Q: What chemical problem does this site pose for a binder?

A: The target, a GGDEF domain-containing protein from Dethiobacter, presents aromatic and aliphatic side chains interspersed with charged ones, across helices, strands and loops. A binder has to cover the greasy parts while accommodating the polar groups around them. All structures and outcomes here are computed, so the effects on binding, however plausible, are unmeasured predictions.

Q: The target sequence is: MIINLPLTEYVSFSFQELLELELKRAYRGKQPFSLTLLSFPSGTQADRSLLVLQETLRDTDTVFRHSEASFLVFMPMTNKEGLEIVVERLKQSLVSRDYLDDNALGTEFKAISVTYPEDGDSKNVLLKRLEEKAKNI

The starting design, a 71-residue minibinder, is: SLEPVLIIFALLMKYVRYGAFEDDEEAREWFEKLRAFALRKAKSEEERREIREEMEELRKELEELLEELNQ

Backbone model:
Amino acid sequence: MIINLPLTEYVSFSFQELLELELKRAYRGKQPFSLTLLSFPSGTQADRSLLVLQETLRDTDTVFRHSEASFLVFMPMTNKEGLEIVVERLKQSLVSRDYLDDNALGTEFKAISVTYPEDGDSKNVLLKRLEEKAKNI
Amino acid sequence: SLEPVLIIFALLMKYVRYGAFEDDEEAREWFEKLRAFALRKAKSEEERREIREEMEELRKELEELLEELNQ
């Protein structure tokens, strides 16, 4: 499901509440989940990517608009290996449809991820780790 | 505007269908948080009234789904 809203407050609300729910669910079921920040060079390229994201991601995955040019992607029941497969599929689909500049070899499309429980076992730890990874680029 | 509320409500309904909530009360709590958030973001009393009216209709939809899934 894609949450593409212009109001960041509603996006933040829904993302926070979903993350809390899935942390409880993942803890009970001892299941991993992954959270990915996808960053595009521009809002135009981010907007052009939405159909590809919808076609590539599973029905259980949820996409939240994070900024003009970025999305937060929530992937339940997805470990680091599964995450890498999904990210690679996204890259291939975007390139094949000319949604990314072919000359932007790894610098115009960025995916930064954390995985429960490997990268943390609480909302605050996971989000802090994601923020730290985003700043170190 | 009611559009952001309707989109977030659709997410709630999807998660109810997936059985993501531990029980019906957890789903109702999520709904009430959405309602409270939307009312806080209203810019006028007229908008708050519209939100209250719409949220009552949405609550009926949630309760109907919960009843359906408990059969």

Each change is made on the best design so far, the parent. What does Ala38 to Phe, in the binder's second helix, do?

A: It is predicted to be deleterious. Alanine already touches the target's Tyr10, and the ring finds no new partner. Binder Lys14 gains hydrogen bonds, but binder Val5 loses target Tyr10 and binder Lys33 loses target Phe13, suggesting that the bulk disturbs nearby packing.

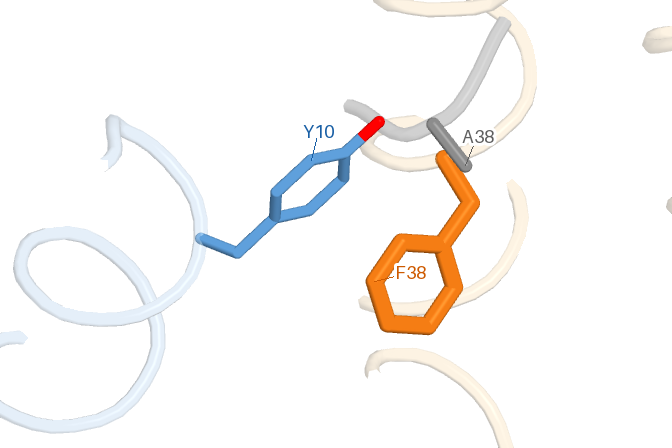
Ala38 to Phe beside target Tyr10, with the old side chain gray, the new one orange and target residues blue. Only one of the repeated predictions is pictured each time, with dashes for its possible hydrogen bonds; the text counts only contacts that most of the models share.

Q: What about Lys14 to His, in the first helix?

A: This design is predicted to bind worse. Histidine still touches the target's Met1 but loses lysine's hydrogen bond to the backbone of target Asp59, perhaps for lack of reach. Binder Tyr15 also gives up target Leu21 and Glu22, while gaining a hydrogen bond to target Thr62.

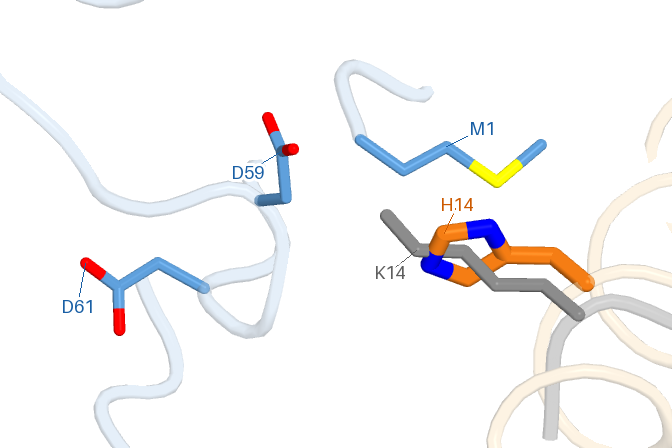
Lys14 to His with target Met1, Asp59 and Asp61.

Q: And Trp30 to Asn, in the second helix?

A: That is predicted to be strongly deleterious. Tryptophan lies against the target's Glu17, whereas the variant cannot be placed on the target with confidence. The broad ring may support both the interface and the binder's own fold, which a small amide could hardly do.

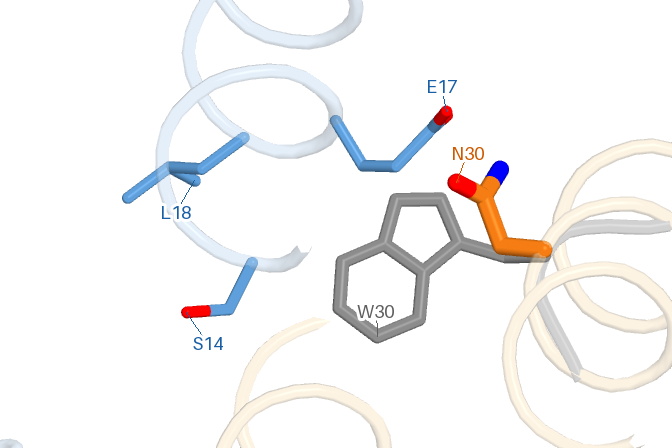
Trp30 to Asn, laid onto the parent's pose, with target Ser14, Glu17 and Leu18.

Q: How does Ile8 to Trp, in the first helix, fare?

A: It is a much poorer predicted binder. Isoleucine nestles among the target's Tyr10, Phe13 and Ser14, and with tryptophan no reliable binding arrangement emerges. The space is probably too tight for an indole ring.

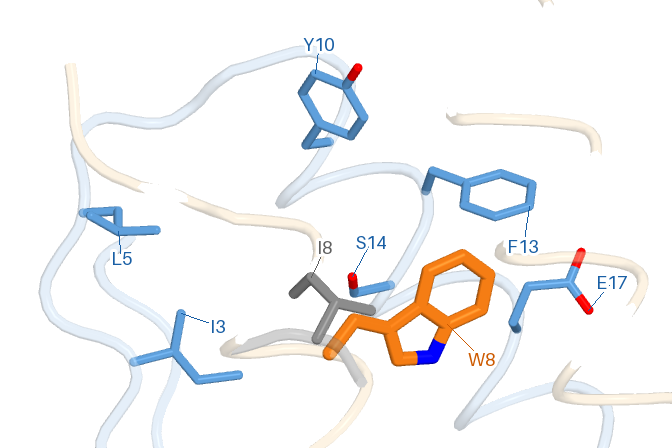
Ile8 to Trp among target Ile3, Leu5, Tyr10, Phe13, Ser14 and Glu17.

Q: What happens with Lys14 to Asn?

A: The change is predicted to be deleterious. Like histidine, asparagine keeps the target's Met1 and loses the hydrogen bond to the backbone of target Asp59. Both results suggest that this spot needs lysine's long, flexible chain and charged tip.

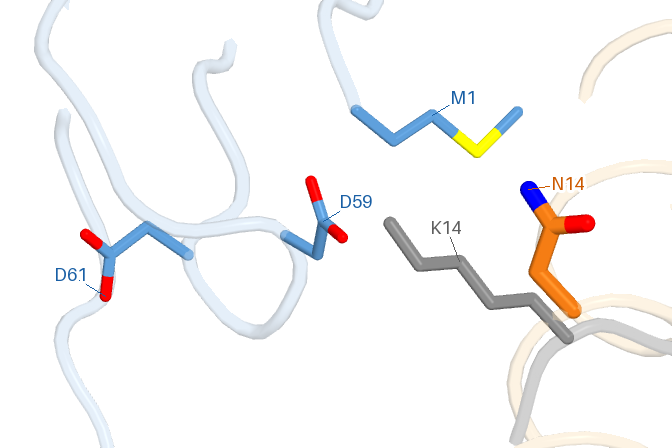
Lys14 to Asn with target Met1, Asp59 and Asp61.

Q: And Pro4 to Leu, near the start of the first helix?

A: The variant is predicted to bind worse. Leucine keeps proline's contact with the target's Tyr10 and adds target Leu5 and Leu7, so the contacts do not explain the result. Proline's rigidity may help set the start of the helix.

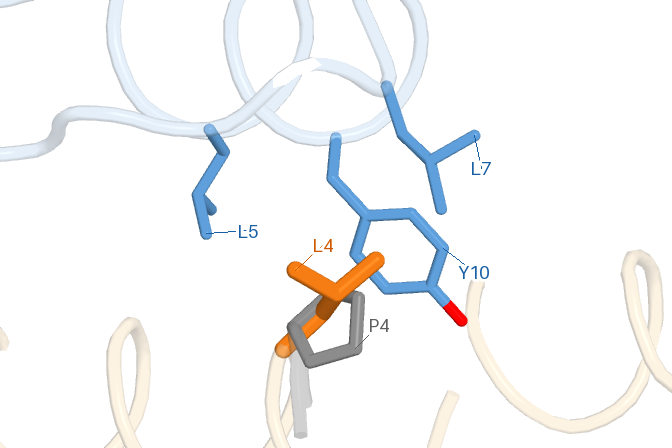
Pro4 to Leu with target Leu5, Leu7 and Tyr10.

Q: What does Leu34 to Phe, in the second helix, do?

A: It is predicted to be beneficial, and this design becomes the parent. Leucine touches the target's Phe13, while phenylalanine reaches both that ring and target Tyr10, plausibly filling out an aromatic cluster. Binder Lys14 also gains hydrogen bonds to target Thr62 and the Asp61 backbone, though some peripheral contacts disappear.

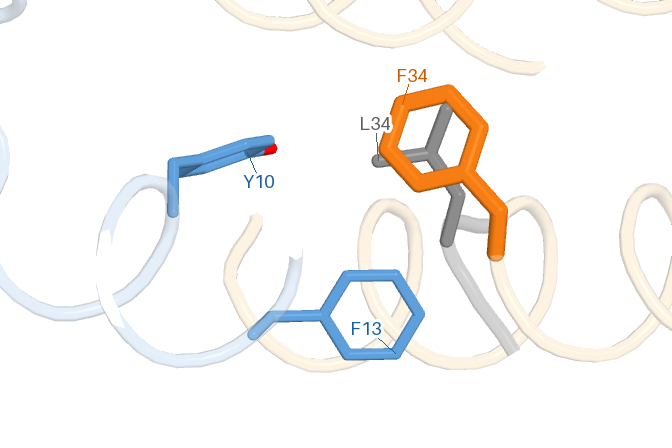
Leu34 to Phe beside target Tyr10 and Phe13.

Q: What about Phe34 to Gly?

A: This gives a poorer predicted binder. Glycine loses the target's Tyr10 and only grazes its Phe13, while binder Ile8 and Ala38 also lose contacts. Removing the ring probably leaves a hollow, and glycine tends to destabilize helices.

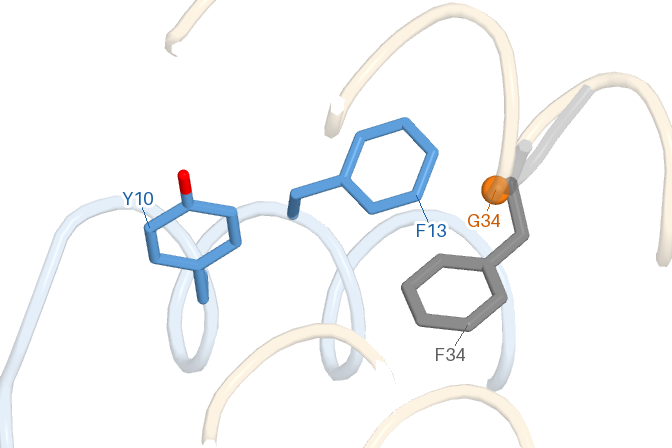
Phe34 to Gly beside target Tyr10 and Phe13.

Q: And Ile8 to Asn?

A: The design is predicted to bind worse. In this parent, isoleucine rests against the target's Tyr10 and Ser14. Asparagine trades that packing for a hydrogen bond to the serine, which apparently does not repay the cost of burying a polar amide.

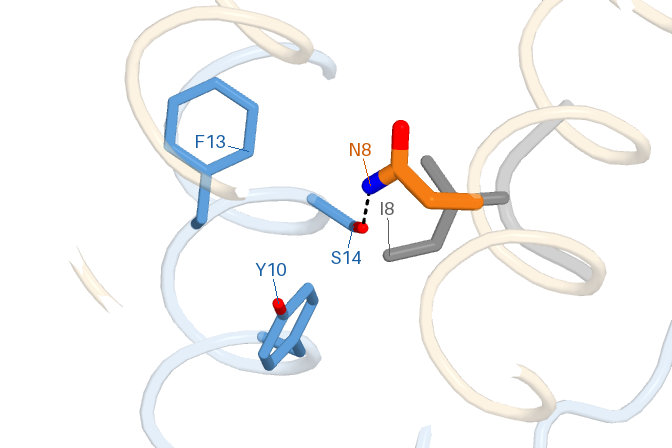
Ile8 to Asn with target Tyr10, Phe13 and Ser14.

Q: How does Ile8 to Val fare?

A: It is predicted to bind better, and valine is carried forward. It touches the same target residues, Tyr10 and Ser14, so the contacts alone do not account for the gain. Taken with tryptophan and asparagine, the result suggests a snug space that suits a small nonpolar side chain.

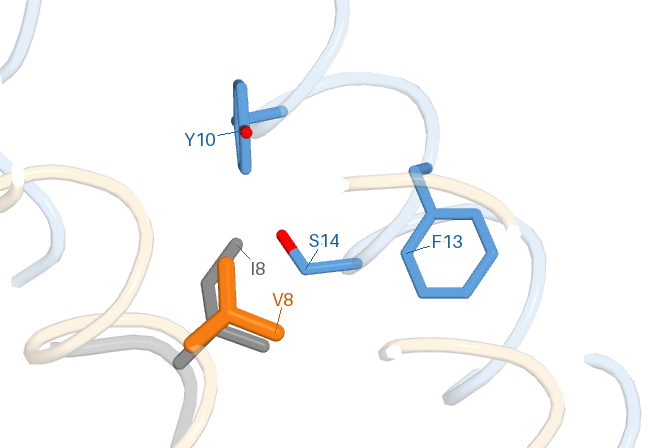
Ile8 to Val with target Tyr10, Phe13 and Ser14.

Q: What about Ala20 to Val, in the loop between those helices?

A: That change is predicted to be deleterious. In the parent, the backbone here forms a hydrogen bond with the target's Arg28. Valine touches target Leu21 and Arg25 but loses that bond, possibly because its branched side chain shifts the loop.

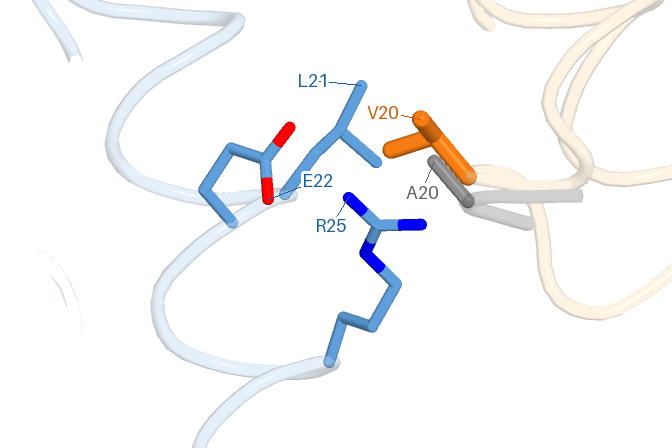
Ala20 to Val with target Leu21, Glu22 and Arg25.

Q: And Leu11 to Gln, in the first helix?

A: The result is a poorer predicted binder. Leucine lies against Met1 and Phe64 on the target's strands, and glutamine exchanges these for a hydrogen bond to target Ser14. Binder Ile7 and Lys14 also lose nonpolar contacts, as though leucine holds this stretch against the strands.

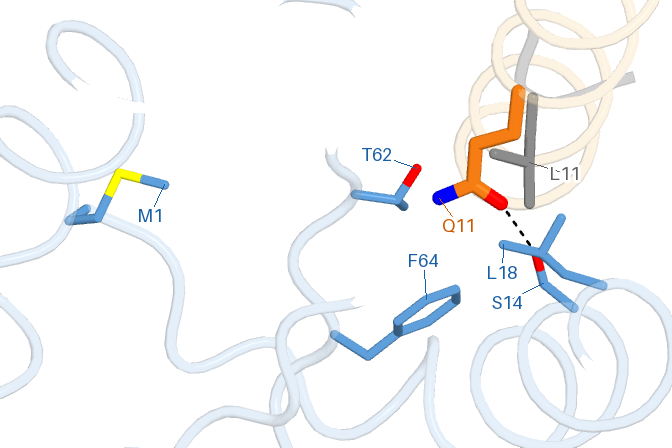
Leu11 to Gln with target Met1, Ser14, Leu18, Thr62 and Phe64.

Q: What does Tyr15 to Gln, a turn further along, do?

A: This design is a better predicted binder and becomes the parent. Glutamine keeps tyrosine's contacts with the target's Leu18 and Leu21 but drops its hydrogen bond to target Thr62. The contacts give no clear reason for the gain, though a slimmer, flexible side chain may fit more easily.

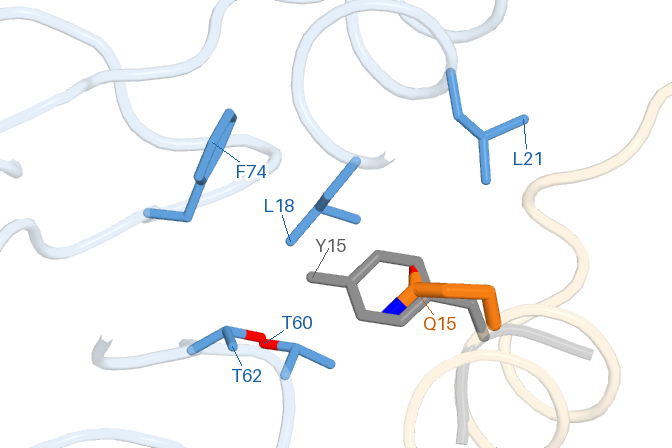
Tyr15 to Gln with target Leu18, Leu21, Thr60, Thr62 and Phe74.

Q: What about Lys33 to Ile, in the second helix?

A: It is predicted to bind worse. Lysine lies along the target's Phe13 and Glu17 and forms a salt bridge with the glutamate. Isoleucine keeps only the phenylalanine contact, so the lost charge pairing is the likely cost.

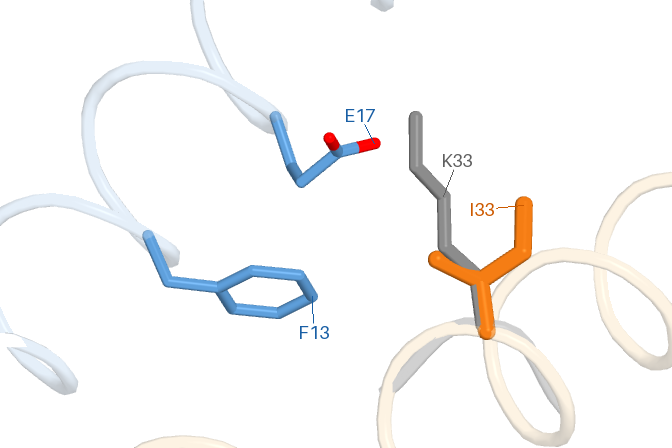
Lys33 to Ile with target Phe13 and Glu17.

Q: And Gly19 to Asp, in the loop?

A: The change is predicted to be neutral, and the parent keeps glycine. Either residue only brushes the target's Arg25, so the added charge forms no salt bridge. Binder Tyr18 and Ala20 pick up contacts with that arginine, with no evident net benefit.

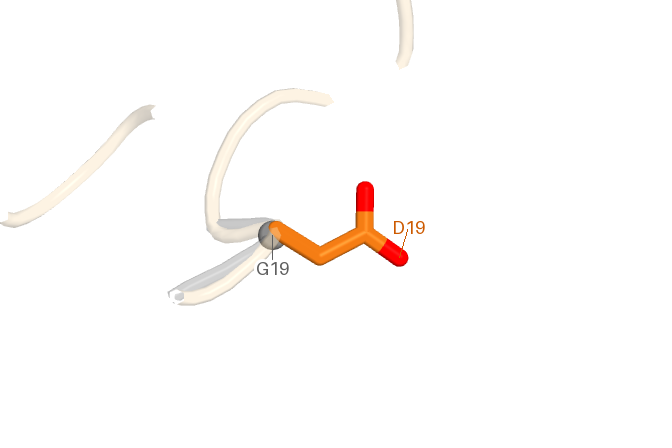
Gly19 to Asp, with no target residue close enough to be drawn.

Q: How does Ile7 to Arg, in the first helix, fare?

A: It is predicted to bind about as well as the parent, so isoleucine stays. Isoleucine touches the target's Ile3 and Leu5, while arginine finds no lasting partner. Binder Leu11 and Lys14 lose target Met1, and that leucine gains target Leu18. This edge of the interface seems forgiving.

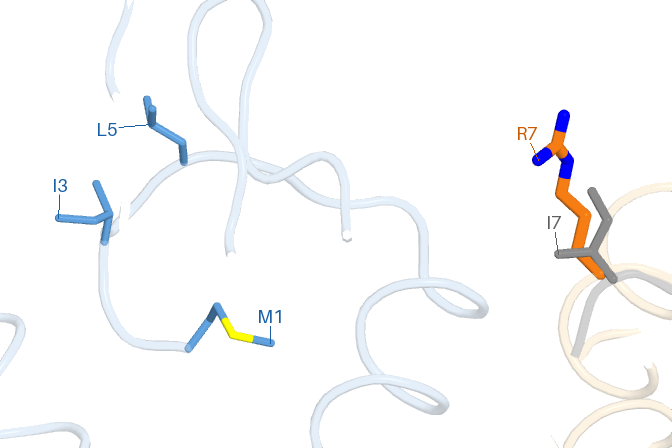
Ile7 to Arg with target Met1, Ile3 and Leu5.

Q: And Leu11 to Tyr?

A: This is predicted to be strongly deleterious. Leucine here touches the target's Met1, Ile3, Ser14 and Phe64, and tyrosine swaps the last two for target Leu18 and Thr62. Binder Val8 loses target Phe13 and Ser14, and binder Gln15 loses target Leu18, suggesting that the ring wedges the helix away. Together with glutamine, this points to a need for moderate size and nonpolar character.

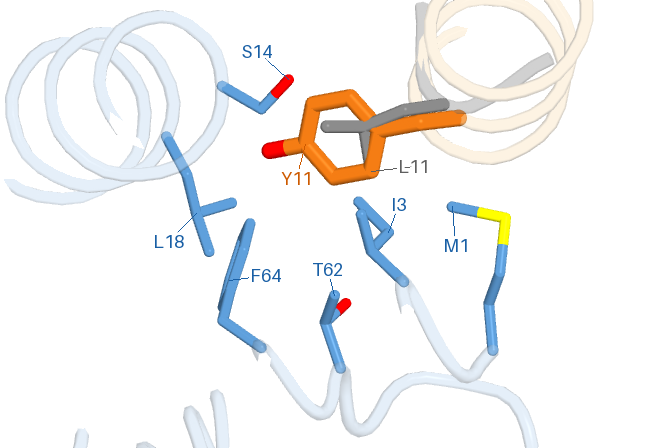
Leu11 to Tyr with target Met1, Ile3, Ser14, Leu18, Thr62 and Phe64.

Q: Which design is best overall?

A: The one combining Leu34 to Phe, Ile8 to Val and Tyr15 to Gln. It is predicted to bind far better than the starting design, and its interface is modelled with confidence.

Its sequence is: SLEPVLIVFALLMKQVRYGAFEDDEEAREWFEKFRAFALRKAKSEEERREIREEMEELRKELEELLEELNQ

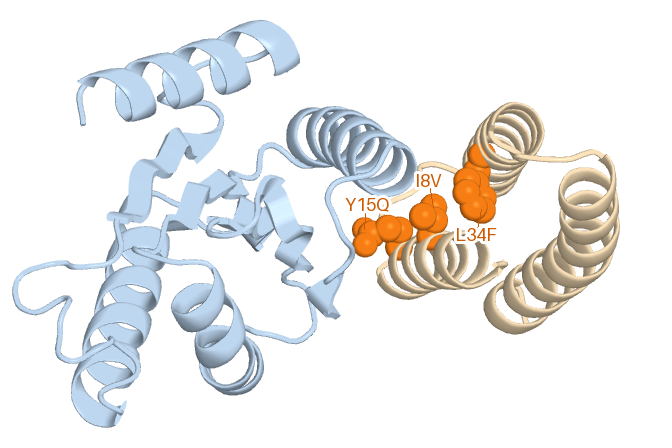
The whole final complex, with the target pale blue, the binder pale orange and side chains that differ from the start as orange spheres.

Q: What does this target want from a binder?

A: The predictions favor closely fitted nonpolar side chains at the center: the binder's small Val8 and aromatic Phe34 against target Tyr10 and Phe13, and its medium-sized Leu11 against target Met1, Ile3 and Phe64. They also favor the binder's broad Trp30 over target Glu17, and glutamine over tyrosine at binder position 15, beside target Leu18 and Leu21.

Around that center, they favor long lysines, with binder Lys14 reaching the target's Asp59 backbone and binder Lys33 pairing with target Glu17. Binder Pro4, Ala20 and Ala38 fare better than the larger replacements tried, while positions 7 and 19 appear more tolerant. The predictions argue against large rings at binder positions 8, 11 and 38, polar amides at 8 and 11, shrinking the side chains at 30 and 34, and trading either lysine for a shorter residue.